Q: The target is a bacterial NADPH-dependent FMN reductase: MTTPRIAIIISSTRQARLGEKVAQWVLEHAATRTDLAFELVDLREVNLPFFDEVASNAWVPSTNETAQQWQKTVGSFDGYIFITAEYNHSITAALKNALDYASPEWNKKPAAAVGYGGVGGARAVEHLRGIAVELQMAPTRTAVHIGGTDFIGIWQQGVALNDLPHLLPTLNTLFDELSWWAKALKTAREQA

The starting binder is a nanobody: QLQLQESGPGLVKPSETLSLTCTVSGGSISNAVARWSWIRQPPGKGLEWIGHIYYNGVPNYNPSLKNRVTISVDTSKNQFSLKLSSVTAADTAVYYCARRLTGKPDGFSRGQGTLVTVSS

This is the structural model for those sequences.
């Protein structure tokens, strides 16, 4: 079995740097692992149009080259870490749109979350878990929540995420859970 | 329009270090999710991925080469570089630098390549 490939998905499309900074922090700590291979995916660069497809039109070709590439990209990974802000009690519109553009490509793969915001993205992460189950993904129990004074610090006070070492035990637990699920499900998909 | 140009010596002696620089123009190296990559094609063989780096300094290397490879980035010069140590004749190849953006149509851009010969 090849090393499972994990996408760290940046789900904010604004010029705001928090989601990017969170993802870079996740990648920095992930880079010491040999049991998983990690890659950044930025939904701003993917640049999906608003979802407007009928299910039978998923194969309409030229105006949806971006959608076709997205489906291929999603299908190439064995698992996902979603980096999400909480927008209006839920995940970002960009993330929901990206989730809607692929369907069988998500199936039977683990999904972990890193939420940030005033309450650490708690409602966004909870909504994401429900969506992940609908898409036949396995959400991890552990999520990182960057909230309260941690969030204000990184948002408004120049605090670097590495100056918040209390977040690392949870991040490492997230990686360990993701590794177990990614290996188990990759083996199962390859044997089907 | 993004352009990548390889530069460096075309001839390297065995056991020495191969050193190449890629200059990026028409775009910024400081794209957080771009993988600034080195690939090579030995004579008569297919393309081989050497490794890549994100502009914040996080690298990833081909496991078969990892003990001899260093990729680094210089954001102030809009450049990234390759060092391959302890070269042998097997390292003779055309070397390319590239940018890959995961999930983007046409997210792969490559330079024209430069031949590096390892010879006594």
């Amino acid at each position: 079995m090849t090393t499972p490939r994990i996408a760290i998905i940046i789900s904010s499309t604004r010029q705001a740097r928090l989601g990017e900074k969170v993802a870079q922090w996740v990648l920095e700590h992930a880079a010491t692992r040999t049991d998983l291979a990690f890659e950044l995916v930025d939904l701003r660069e993917v640049n999906l149009p608003f979802f407007d497809e009928v299910a039978s039109n998923a194969w309409v070709p030229s105006t949806n080259e971006t959608a076709q590439q997205w489906q291929k990209t999603v299908g190439s990974f064995d698992g996902y870490i979603f980096i999400t802000a909480e927008y209006n009690h839920s995940i970002t519109a960009a993330l929901k749109n990206a989730l809607d553009y692929a369907s069988p490509e998500w199936n039977k793969k683990p999904a972990a979350a890193v939420g940030y915001g005033g309450v650490g993205g708690a409602r966004a992460v909870e909504h994401l878990r429900g969506i992940a189950v609908e898409l036949q993904m396995a959400p991890t129990r552990t999520a990182v929540h960057i909230g309260g004074t941690d969030f204000i610090g990184i948002w408004q006070q120049g605090v670097a995420l590495n100056d918040l070492p209390h977040l690392l035990p949870t991040l490492n637990t997230l990686f360990d859970e993701l590794s177990w699920w990614a290996k188990a499900l990759k083996t199962a998909r390859e044997q089907a | 329009q993004l352009q990548l140009q390889e530069s460096g010596p075309g001839l390297v002696k065995p056991s020495e270090t191969l050193s190449l620089t890629c200059t990026v123009s028409g775009g910024s190296i400081s794209n957080a999710v771009a993988r600034w990559s080195w690939i090579r094609q030995p004579p008569g063989k297919g393309l081989e991925w050497i490794g890549h780096i994100y502009y914040n300094g996080v690298p990833n290397y081909n496991p078969s080469l990892k003990n001899r490879v260093t990729i680094s980035v210089d954001t102030s010069k809009n450049q990234f570089s390759l060092k391959l140590s302890s070269v042998t004749a097997a390292d003779t190849a055309v070397y390319y630098c590239a940018r890959r953006l995961t999930g983007k149509p046409d997210g792969f851009s490559r330079g024209q390549g430069t031949l590096v010969t390892v010879s006594s």

How does it sit?

A: All structures and binding effects here are predictions, not experimental findings. Numbering runs sequentially along each chain, without an antibody scheme.

In CDR1, A32 rests on target E20, V33 lies against target L40 and D42, and R35 forms a salt bridge with target E39. In CDR2, Y54 and V58 meet target L27, and Y54 also hydrogen-bonds to the backbone of target L40. In CDR3, T102 contacts target E39, V41 and F77, K104 pairs with target E45, and P105 leans on target E65, T66 and Q69.

Q: N56 in CDR2 grazes target Q24. Is N56S favourable?

A: Yes, it is predicted to help, and joins the baseline. Serine also only brushes target Q24, so the contacts don't explain the gain.

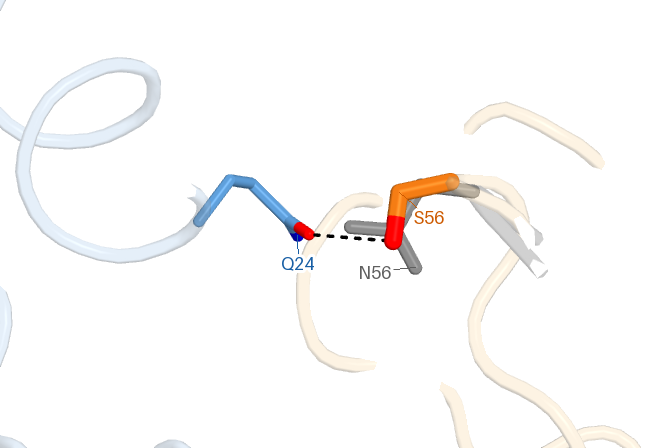
N56S beside target Q24, with the old side chain gray, the new one orange and target residues blue. Dashes in these pictures mark polar contacts in a single prediction; the text goes by what most predictions agree on, which may be fewer bonds.

Q: R35 pairs with target E39, while Y55 in CDR2 skims target E20 and Q24. What is R35N/Y55F likely to do?

A: Likely diminish binding sharply, leaving no reliable pose. Neutral asparagine cannot keep the salt bridge, a plausible cause, though losing the tyrosine hydroxyl may also matter.

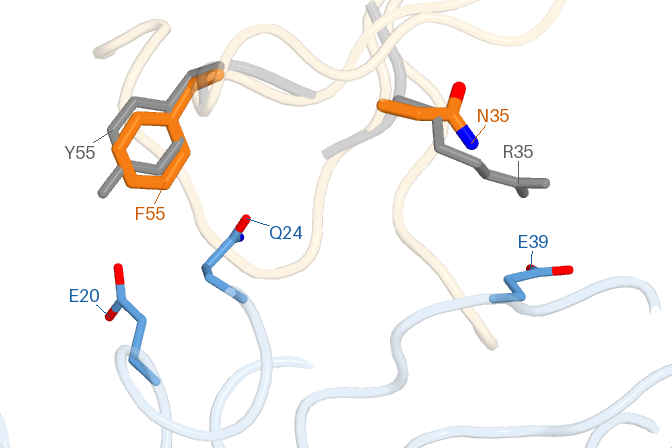
R35N/Y55F laid onto the earlier pose, near target E20, Q24 and E39.

Q: L101 in CDR3 lightly touches target E45. What is expected of L101R?

A: Probably diminished binding. Arginine forms a salt bridge with target E45, but K104 trades its own for a backbone hydrogen bond. The two positive side chains may compete for one carboxylate.

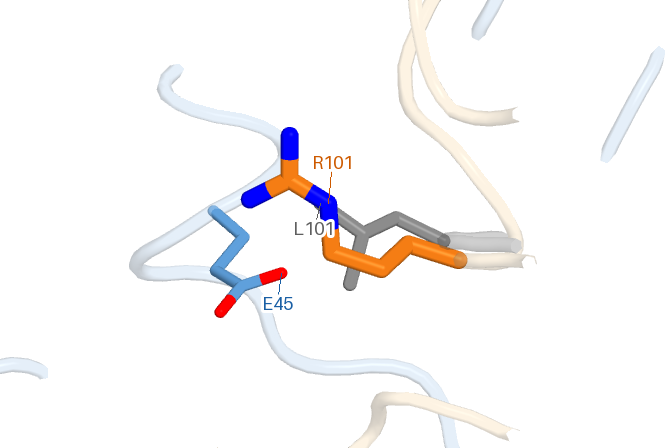
L101R beside target E45.

Q: V58 rests on target L27, and G103 in CDR3 brushes target V46, Q69 and T73. Does V58E/G103P undermine the baseline?

A: Yes, severely in the prediction, with no dependable placement. A charge beside leucine may be costly, and proline may forbid a backbone shape that glycine allows.

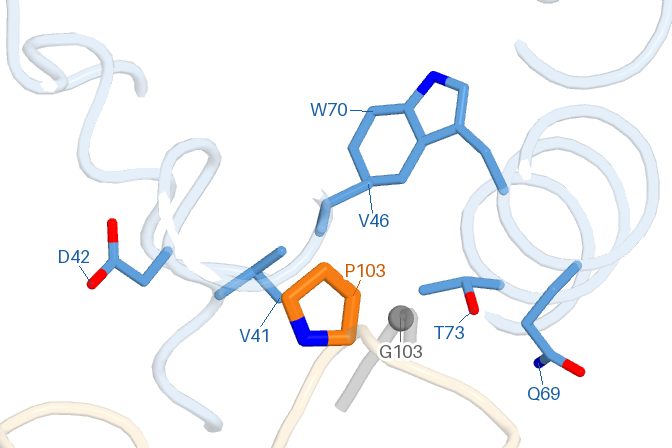
G103P laid onto the earlier pose, near target V46, Q69 and T73.

Q: V58 meets target L27, while T102 hydrogen-bonds to target E39 and nestles against target V41 and F77. What happens with V58K/T102N?

A: Binding probably deteriorates greatly, and the pose is uncertain. Both substitutions bring more polar groups to hydrophobic surfaces, so either could be responsible.

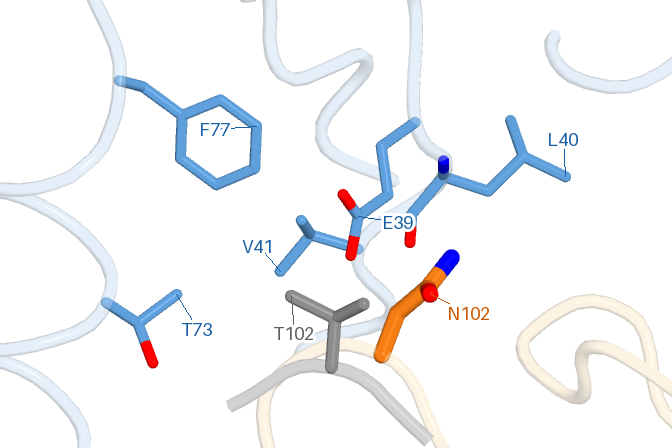
T102N laid onto the earlier pose, near target E39, V41 and F77.

Q: G103 skims target V46, Q69 and T73, and P105 lies against target E65 and Q69. Is G103N/P105H favourable?

A: No, it is predicted to be strongly unfavourable, with no convincing pose. Replacing both a flexible glycine and a rigid proline may reshape CDR3.

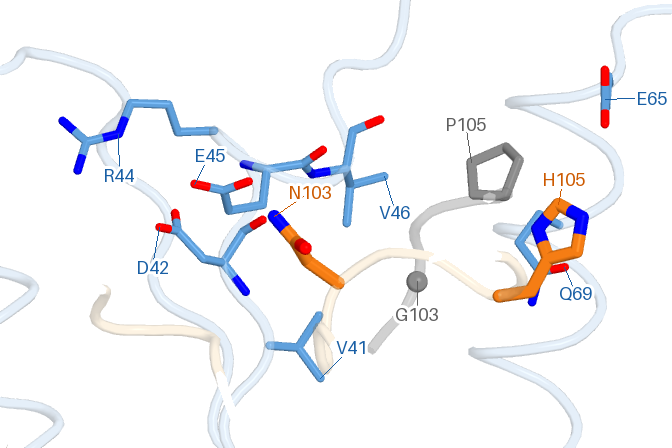
G103N/P105H laid onto the earlier pose, near target V46, E65 and Q69.

Q: A32 touches target E20, and P105 still meets target E65 and Q69. What is A32L/P105F likely to do?

A: Likely enhance binding, and both are carried forward. L32 reaches target Q24 and L40 as well as E20, while F105 keeps target E65. K104 swaps its salt bridge with target E45 for a backbone hydrogen bond. Leucine may fill space that alanine leaves empty, but this round doesn't separate the substitutions.

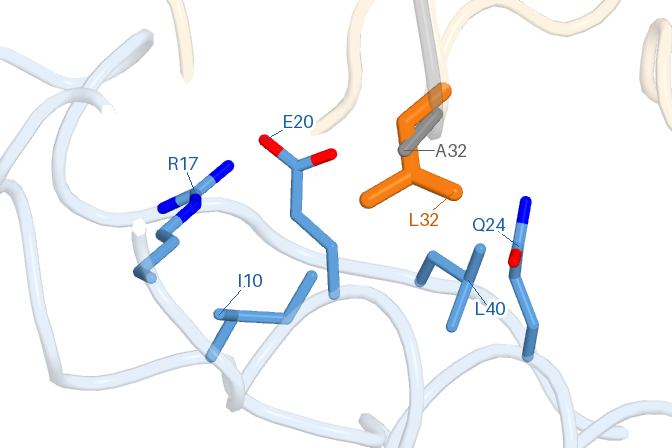
A32L among target E20, Q24 and L40.

Q: N31 in CDR1 hydrogen-bonds to target E45, and S56 grazes target Q24. What is the expected outcome of N31S/S56N?

A: Probably much weaker binding. S31 has no lasting contact, although N56 settles against target Q24 and K104 regains its salt bridge. Losing the hydrogen bond and undoing the helpful N56S may both contribute.

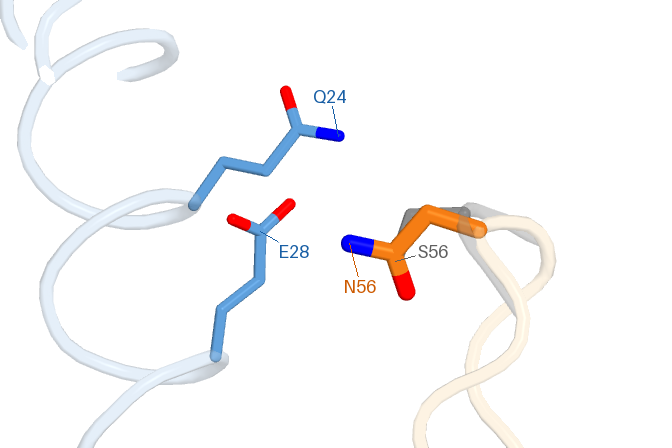
S56N near target Q24 and E28.

Q: In CDR3, L101 brushes target E45 and F108 has no steady partner on the target. Does L101F/F108E undermine the baseline?

A: No, it is predicted to build on it, and both stay. F101 lies against target E45, V58 reaches target A31, and K104 returns to its salt bridge, while N31 loses its hydrogen bond. The ring may offer broader packing, though an indirect benefit from E108 is also possible.

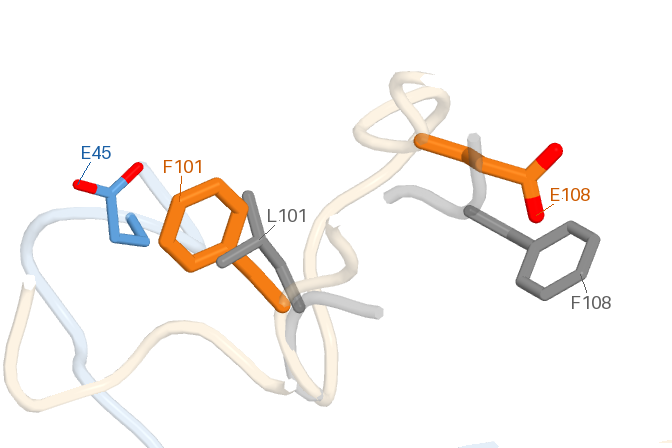
L101F/F108E, shown with target E45.

Q: Y55 now only skims target Q24. What happens with Y55R?

A: Binding probably deteriorates badly, with no trustworthy pose. So faint a contact doesn't explain that; perhaps the aromatic ring supports the shape of CDR2.

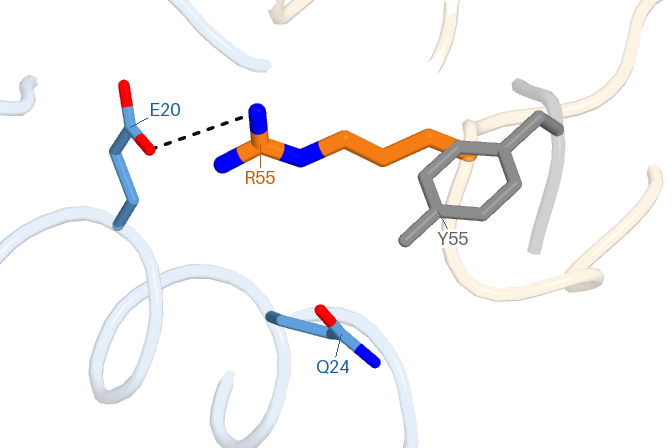
Y55R laid onto the earlier pose, near target E20 and Q24.

Q: V33 sits against target L40 and D42. Is V33I favourable?

A: No, modelled binding is weaker. Isoleucine keeps both contacts and adds target E45, but its extra carbon may crowd a site that valine already fills.

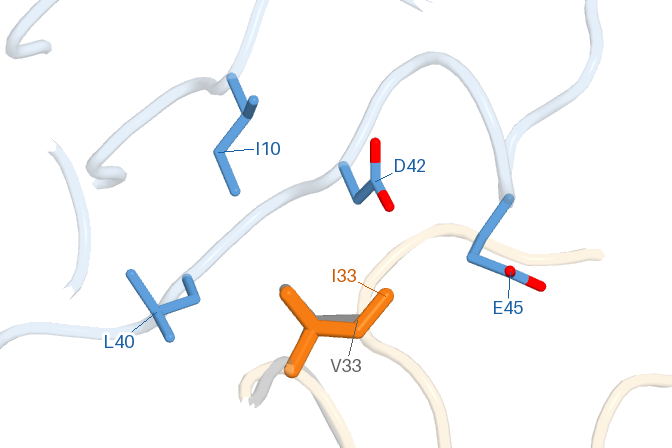
V33I among target L40, D42 and E45.

Q: V58 touches target L27 and A31. What is V58W likely to do?

A: Likely diminish binding. Tryptophan retains both neighbours and adds target E28, so lost contacts aren't the explanation. Its bulk may fit poorly against this helix.

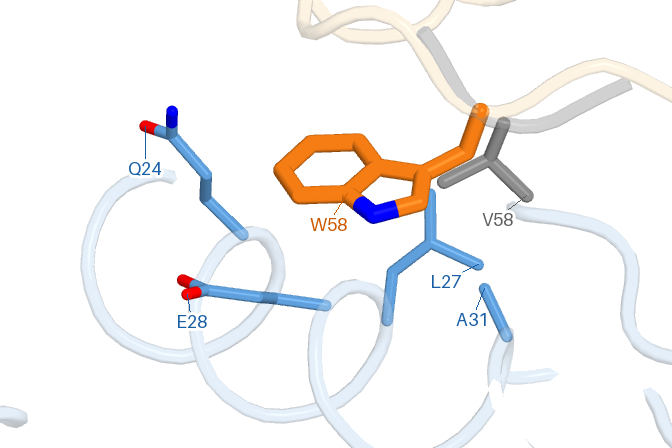
V58W beside target L27, E28 and A31.

Q: L32 meets target E20, Q24 and L40, and V58 meets target L27 and A31. What is expected of L32F/V58Y?

A: Probably far weaker binding, without a settled pose. Either aromatic ring may be too large for the space its predecessor occupies.

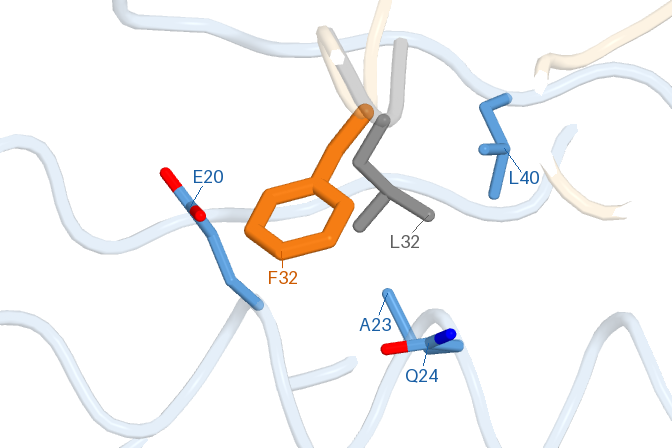
L32F laid onto the earlier pose, near target E20, A23, Q24 and L40.

Q: Does V33K, replacing the valine on target L40 and D42, undermine the baseline?

A: Yes, predicted binding falls steeply, and no reliable pose emerges. Despite the acidic residues nearby, lysine is probably too long and polar for a site that seems to suit compact packing.

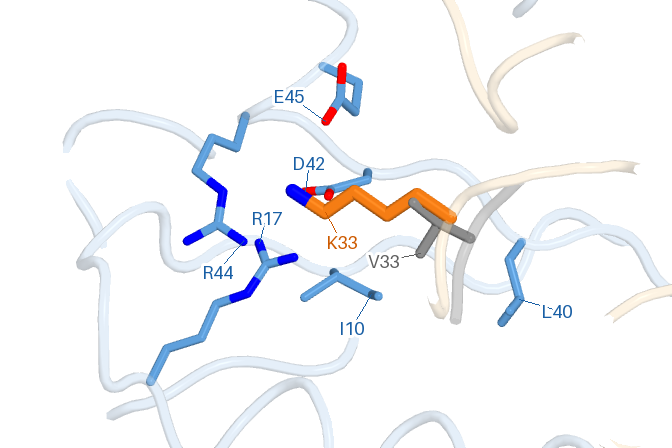
V33K laid onto the earlier pose, near target L40, D42 and E45.

Q: T102 hydrogen-bonds to target E39 and fits against target V41 and F77. What happens with T102S?

A: Binding probably deteriorates greatly. Serine only grazes those residues and their neighbours, and the hydrogen bond disappears. Threonine's methyl group may both fill the hydrophobic patch and hold the hydroxyl in position.

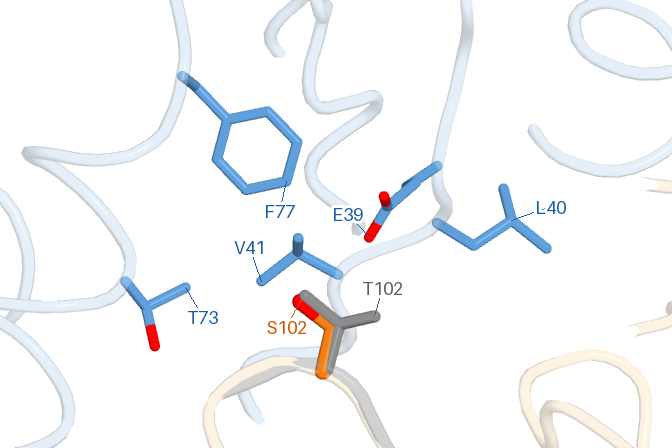
T102S among target E39, V41 and F77.

Q: Is T102Q favourable, at that same contact with target E39, V41 and F77?

A: No, it is predicted to be unfavourable. Glutamine lies against target V41, T73 and F77 but loses the hydrogen bond to target E39, which binder H52 and Y54 now engage. Retained packing may explain why it costs less than serine.

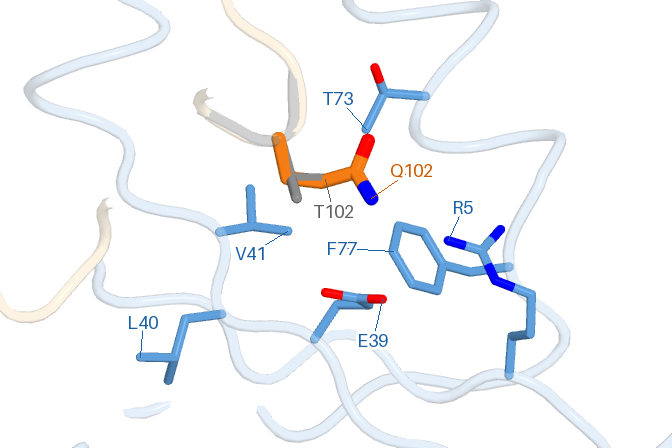
T102Q among target E39, V41, T73 and F77.

Q: Which design comes out best overall?

A: The one carrying A32L/N56S/L101F/P105F/F108E. It is predicted to bind far better than the start, with a confidently modelled interface.

Its sequence is: QLQLQESGPGLVKPSETLSLTCTVSGGSISNLVARWSWIRQPPGKGLEWIGHIYYSGVPNYNPSLKNRVTISVDTSKNQFSLKLSSVTAADTAVYYCARRFTGKFDGESRGQGTLVTVSS

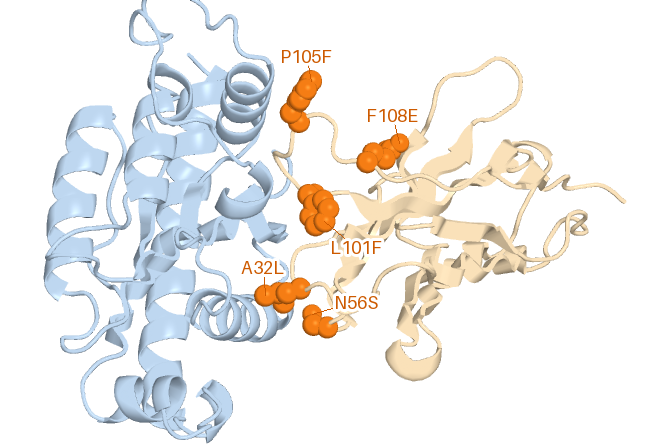
The final complex, with the target pale blue, the binder pale orange and side chains that differ from the start as orange spheres.

Q: What does this target want from a binder?

A: The predictions favour hydrophobic packing around the target strand from E39 to D42, with polar partners for nearby acids. Binder L32, V33 and Y54 gather on target L40, with Y54 also bonding to its backbone, while V58 covers target L27 and A31. Binder R35 and K104 supply positive charges for target E39 and E45. Position 102 does best with threonine, which combines a hydrogen bond with compact packing.

They also favour serine at binder position 56 and phenylalanine at 101 and 105, though those rings, like L32 and E108, are supported only as members of pairs. They disfavour enlarging V33 or V58, replacing T102, and placing arginine at 55 or 101, however acidic the surroundings look. Paired substitutions also suggest caution about removing R35 or G103.